A helical lysine, met by paired aspartates on the binder, marks the site addressed here on the ribonuclease P protein component from Actinomycetes. Nothing here is measured; all structures and outcomes are computed predictions.

Target sequence: MLPAASRLTDSADFRSVTKRGRRAGRPRLVVHAVTAGTRDAQPEADPRASRTPATPRVGFVVSKAVGNSVVRHRVARRLRHVAADRLGTLPPGSALVVRALPMAAEASSAELGRDFDAAIRRLGLLGGGRGGDDRATDDRGTGGGG

Starting minibinder, 73 residues: SIIMMKMLKAVEYTRLANTNPDYKDDALAAALELMDIGLSKRDRREFIRLLRKYGGGGEMEDMVIDMFEDDDQ

Structure prediction before any mutation:
Amino acid sequence: MLPAASRLTDSADFRSVTKRGRRAGRPRLVVHAVTAGTRDAQPEADPRASRTPATPRVGFVVSKAVGNSVVRHRVARRLRHVAADRLGTLPPGSALVVRALPMAAEASSAELGRDFDAAIRRLGLLGGGRGGDDRATDDRGTGGGG
Amino acid sequence: SIIMMKMLKAVEYTRLANTNPDYKDDALAAALELMDIGLSKRDRREFIRLLRKYGGGGEMEDMVIDMFEDDDQ
């Protein structure tokens, strides 16, 4: 479950992601994203904000093109699960908007997760503390096993 | 034209979303689709004009316009 602190609901964050962000499209979803450096430093009125690591924020857009209300709620839940599982790998202070495409209606969480991972990889958001984490040996070993 | 149809769809959803939250994701999805396609400078200016004229005013219209408006050329 995606915690409330990691939900992108602020219109200012939406504007930052769409205006300054980059995007990557996959068959079932599109990710728009901005990192803290790309967003420009947020003015800090609260000094406690600088002590707490900025958690990534993820918002979701699931229109009627995806399906009826039942389908849309299911897709939104699956996308929240996908994002929650990956919060630890997203850069601190990043903001993402995930737009579901019609193919998401029949997609499993695993398929949505693969599309999400491919999108954030293309956007350079597989950060973490190790610069070589996206080296082929790790990906190739995992892919070879699958 | 297909682009004009998509621009008009986005304007209509933006207007509806100002009074009906059920259309909020439709407005955002339509706007984001146009960003994904990539509007020419002419089409972007036309889209912003249509939003100001027909978008109904309000927070959703302001948000969608801001997504396409250039601060600096």

Binder helix 2 places Asp22 and Asp26 against that lysine, target Lys64, and Leu28 against target Phe14 and Val61. Binder helix 4 meets target Ser11, Arg15 and Thr18. Each variant is built from and compared with the parent sequence, the best design at that point.

E69A produces weaker predicted binding. In the parent sequence, binder Glu69 lies in a loop and only grazes target Lys19; with alanine, no reliable complex is modelled. Lost charge attraction may contribute, but so marginal a contact does not establish the cause.

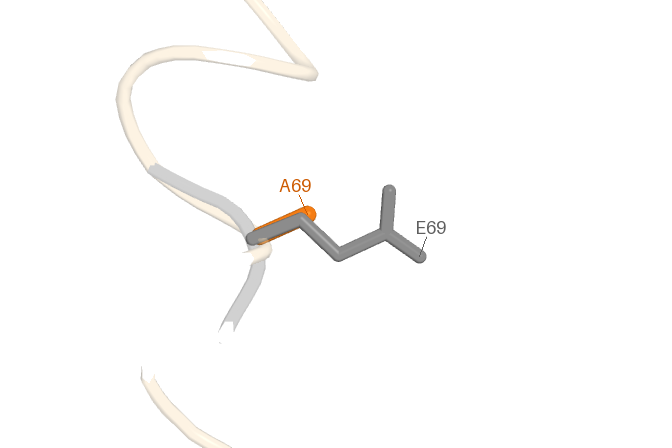
E69A overlaid on the parent pose, with the old side chain gray and the new one orange; target residues, blue elsewhere, are too distant to appear. Here and below, any dashes link polar atoms that lie close in one sampled model; a bond that most other predictions lack is treated as absent in the text.

Together, L28P and E69Y are predicted to make the binder far inferior to the parent sequence. The variant has no dependable placement on the target. Proline removes the leucine resting on target Phe14 and Val61 and probably distorts helix 2, although its effect cannot be separated from that of the loop tyrosine.

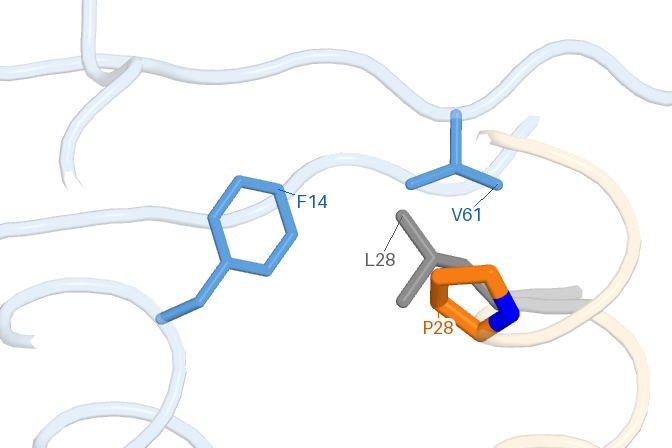
L28P overlaid on the parent pose, beside target Phe14 and Val61.

The A29D variant is expected to bind much more weakly than the parent sequence. Binder Ala29, on helix 2, brushes target Val61, Ser63 and Arg99, whereas aspartate leaves the binding mode uncertain. Despite the nearby arginine, this spot may be too confined for a carboxylate.

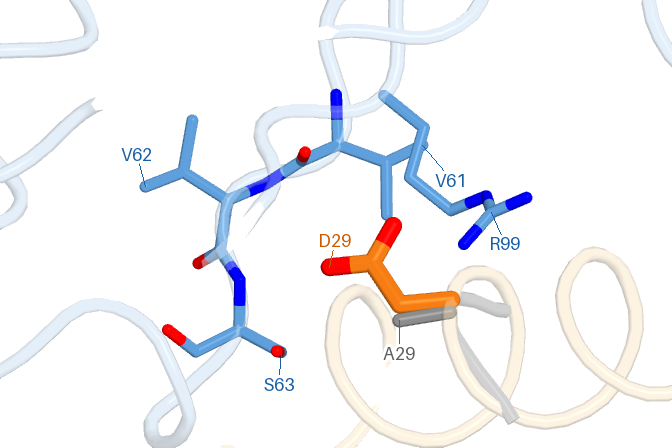
A29D overlaid on the parent pose, with target Val61, Val62, Ser63 and Arg99.

Y23L weakens predicted binding. Leucine on helix 2 packs against target Lys64, which the tyrosine only skims, but binder Asp22 and Asp26 lose their salt bridges to that lysine, and Asp22 also loses its backbone hydrogen bond. The added packing apparently does not repay these polar losses.

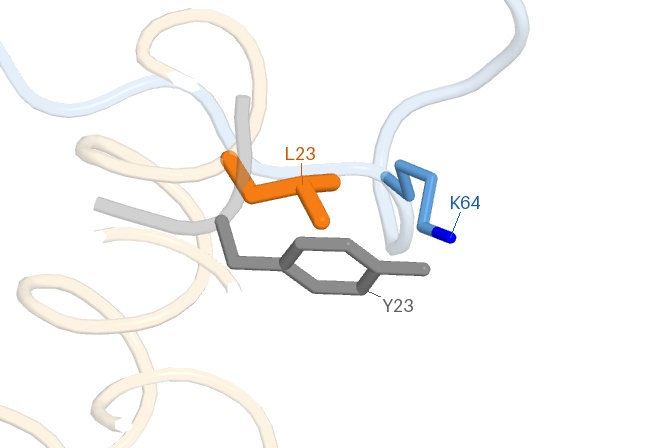
Y23L beside target Lys64.

D22N with E69R leaves the binder far inferior to the parent sequence in predicted binding. Neutral asparagine cannot retain the salt bridge from helix 2 to target Lys64, and arginine brings positive charge near target Lys19. No convincing pose emerges. Both substitutions plausibly suit this basic surface poorly, but neither is isolated.

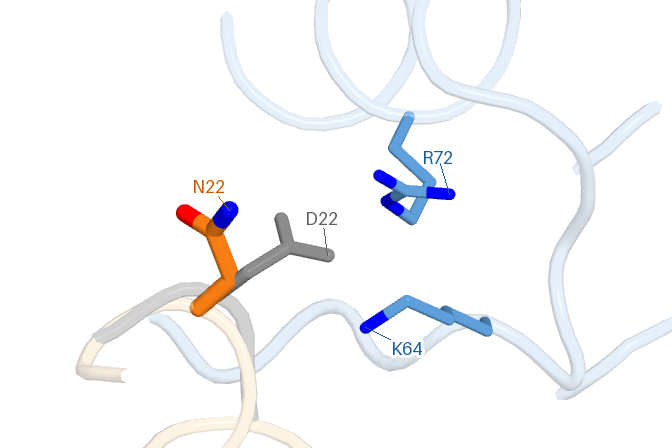
D22N overlaid on the parent pose, with target Lys64 and Arg72.

The variant carrying G57E and E61R is expected to bind more strongly, and it becomes the parent sequence. Neither binder position, 57 in a loop or 61 in helix 4, touches the target steadily before or after, and binder Met35 loses its backbone hydrogen bond to target Arg23. The contacts do not explain the gain.

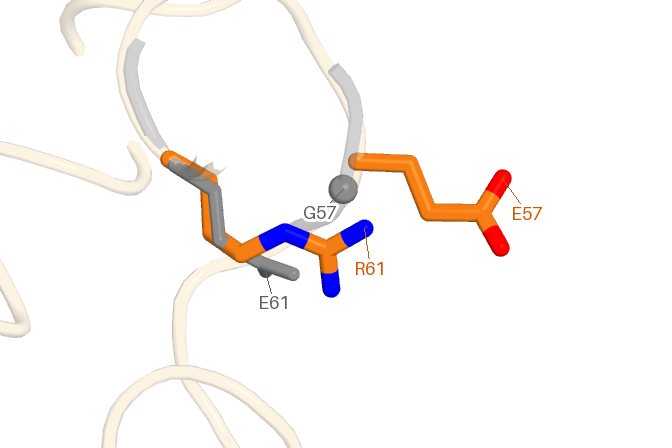
G57E and E61R, with the old binder overlaid on the new pose and no target residue close enough to draw.

D26A produces much weaker predicted binding. Binder Asp26, on helix 2, lies against target Ser63 and Lys64, accepting a hydrogen bond from the lysine's backbone while pairing with its charge. Alanine can supply neither polar interaction, which probably explains why the variant cannot be placed reliably.

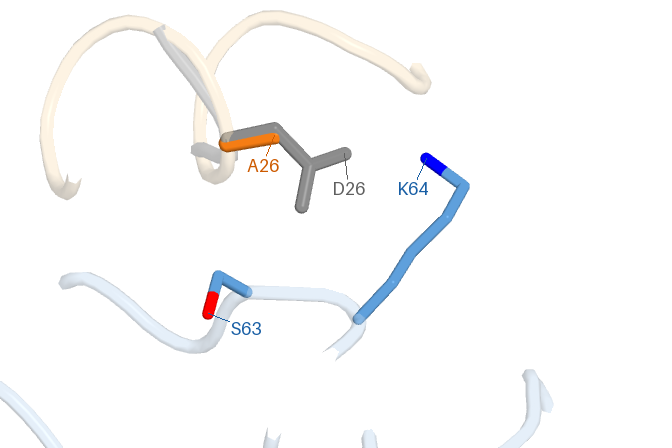
D26A overlaid on the parent pose, with target Ser63 and Lys64.

In modelled binding, F68M plus D70A makes the binder far inferior to the parent sequence. Position 68, on helix 4, loses its faint contact with target Lys19. In the following loop, alanine packs against Lys19, where aspartate lightly touches both that residue and target Arg15. The loss of negative charge or of aromatic bulk could be responsible.

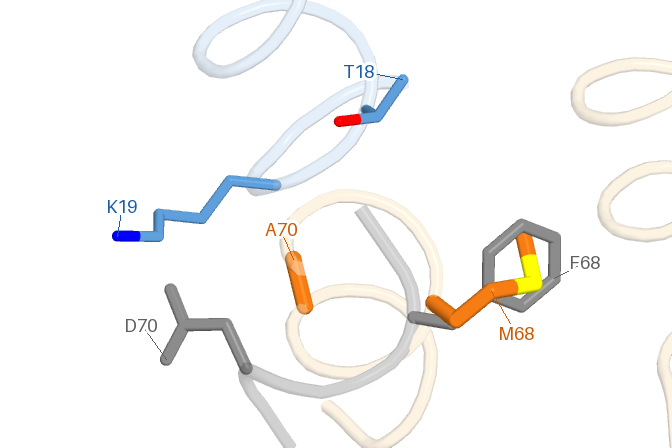
F68M and D70A near target Thr18 and Lys19, with the old binder overlaid on the new pose.

The D26E variant is predicted to bind far more weakly than the parent sequence. Glutamate keeps the charge but adds a methylene, and no trustworthy pose results. Taken with D26A, this suggests that engaging both the backbone and side chain of target Lys64 requires a carboxylate with aspartate's reach.

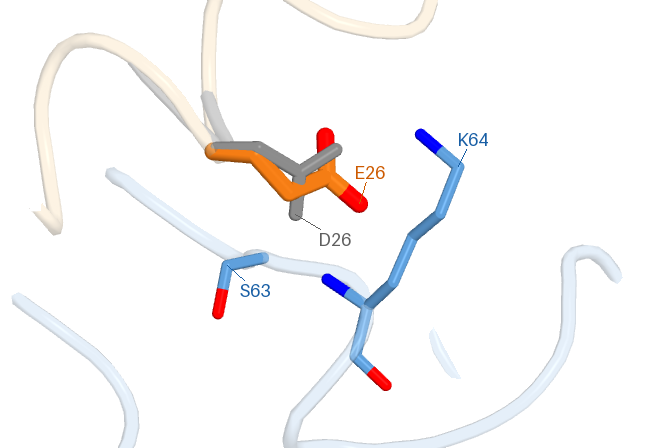
D26E overlaid on the parent pose, with target Ser63 and Lys64.

L32D sharply weakens predicted binding. In the parent sequence, binder Leu32 on helix 2 rests against target Thr18, His32 and Arg99; with aspartate, the complex is poorly defined. A short, charged group likely covers this surface badly and is costly to strip of water.

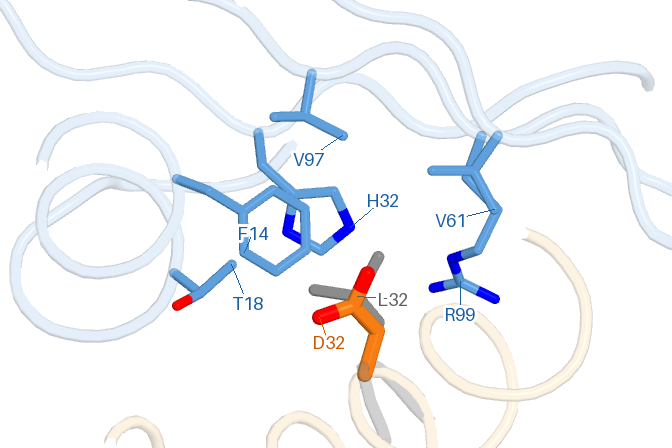
L32D overlaid on the parent pose, among target residues including Thr18, His32 and Arg99.

Y23E combined with A29S is computed to make binding far inferior to that of the parent sequence. These helix 2 substitutions remove a ring that now packs against target Lys64 and add a hydroxyl near target Val61, Ser63 and Arg99. The binder's placement becomes uncertain, and either change could be the cause.

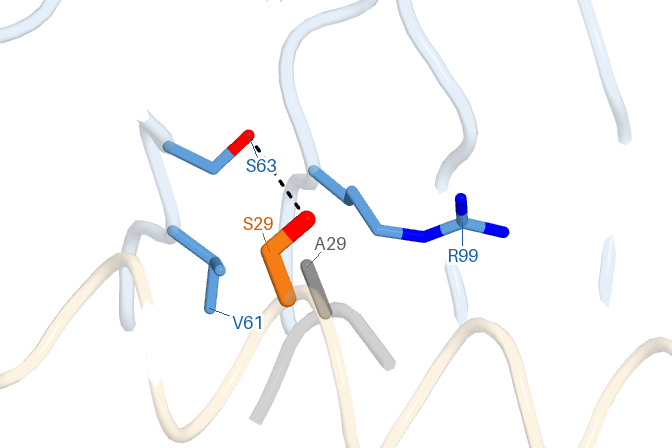
A29S with target Val61, Ser63 and Arg99.

The M35V variant is expected to bind more strongly than the parent sequence and is carried forward. Both methionine and valine pack from helix 2 against target Thr18. The shorter, less flexible valine may lose less freedom on binding, though the unchanged contact offers no direct explanation.

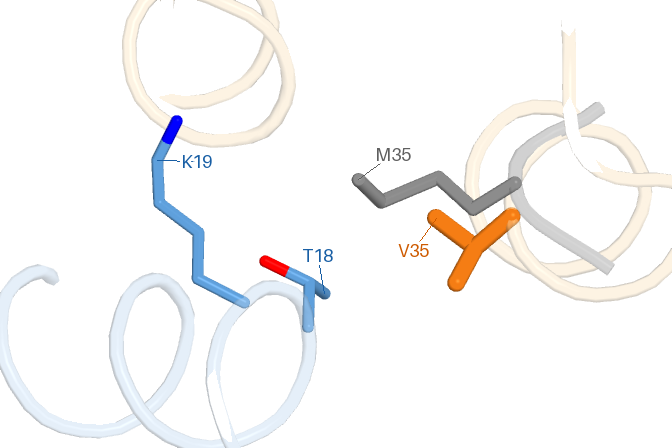
M35V beside target Thr18 and Lys19.

A29I produces much weaker predicted binding. A branched hydrophobic group replaces the methyl that just reaches target Val61, Ser63 and Arg99, and the pose becomes unreliable. Since aspartate and isoleucine each fare poorly alone, limited room is the likeliest constraint.

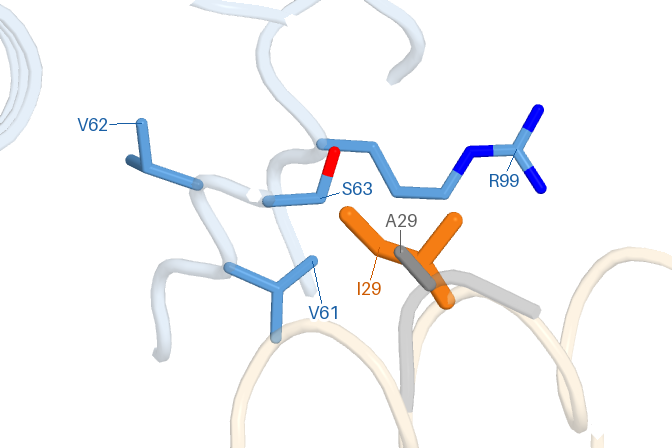
A29I with target Val61, Val62, Ser63 and Arg99.

K24R and I48V together are predicted to make the binder superior to the parent sequence, and both are retained. Arginine on helix 2 gains a glancing contact with target Phe14, where lysine has no steady partner; position 48, on helix 3, has none in either form. Arginine can interact favorably with aromatic rings, but neither substitution can be credited alone.

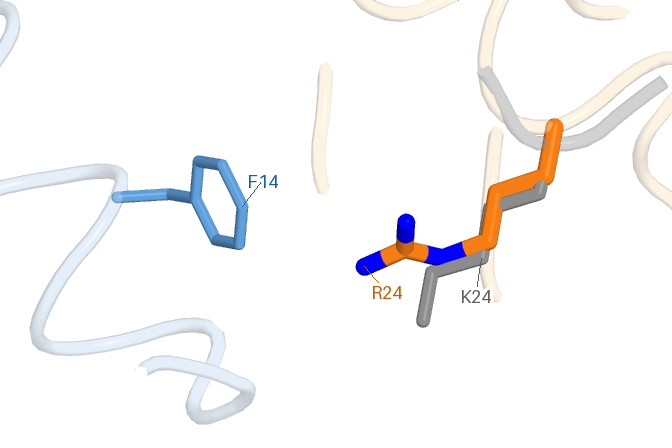
K24R beside target Phe14.

The L32E variant is expected to bind far more weakly than the parent sequence. It gives up the leucine lying against target His32 and Arg99 and has no well-defined pose. Glutamate's extra length does not rescue an acid here, suggesting that this patch prefers nonpolar cover despite its arginine.

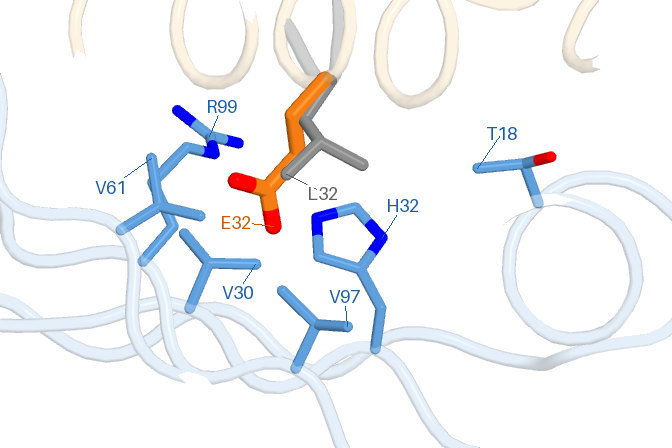
L32E overlaid on the parent pose, among target residues including Val30, His32 and Arg99.

I2Y with E69A leaves predicted binding essentially unaltered, so the parent sequence stands. Position 2, on helix 1, makes no steady target contact with either residue. Position 69 now hydrogen-bonds to target Lys19 through its own backbone, which alanine preserves. This may explain why E69A is tolerated here but not in the starting design, although compensation by I2Y cannot be excluded.

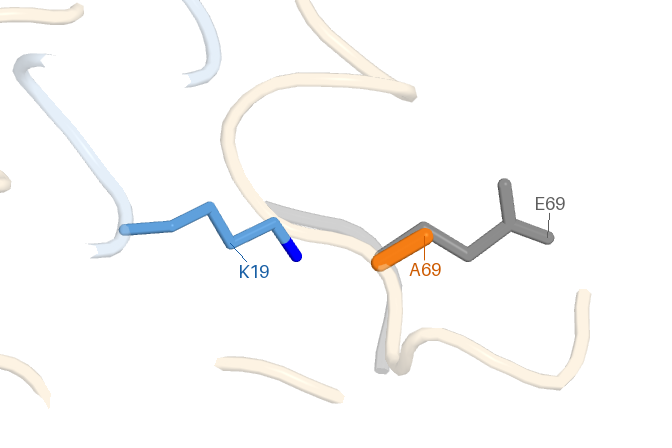
E69A beside target Lys19.

The best design carries K24R, M35V, I48V, G57E and E61R. It is predicted to bind far better than the starting design, through a confidently modelled interface.

Final sequence: SIIMMKMLKAVEYTRLANTNPDYRDDALAAALELVDIGLSKRDRREFVRLLRKYGGEGEMRDMVIDMFEDDDQ

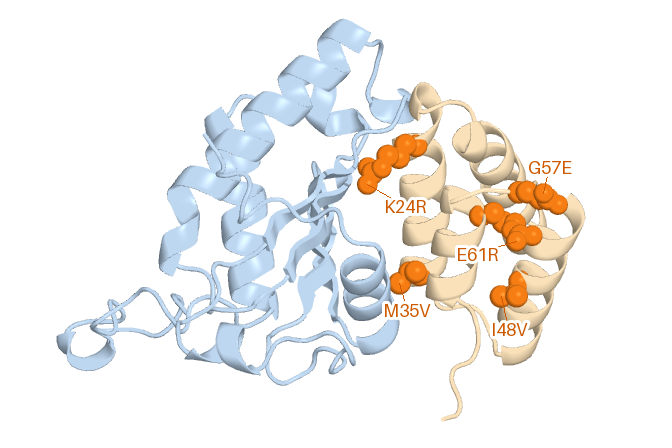
The final complex, with the target pale blue, the binder pale orange and side chains that differ from the start as orange spheres.

The predictions favor a binder that combines precisely placed acids with nonpolar packing. On helix 2, Asp26 engages target Lys64, Asp22 pairs with target Lys64 and Arg72, Asp25 bonds to the backbone of target Val62, and Asp36 pairs with target Arg23 and Arg99. Among these acids, Leu28 covers target Phe14 and Val61, Leu32 covers target His32 and Arg99, and Val35 meets target Thr18. Further along the binder, Met63 and Met67 extend the packing, while Asp66 and Asp71 pair with target Arg15.

The predictions disfavor shortening or lengthening binder Asp26, enlarging Ala29, placing an acid at position 32, or trading the salt bridges to target Lys64 for packing. Less directly, they argue against proline within helix 2. Negative charge appears to suit this basic target only where it fits, and a nearby arginine alone does not justify adding it.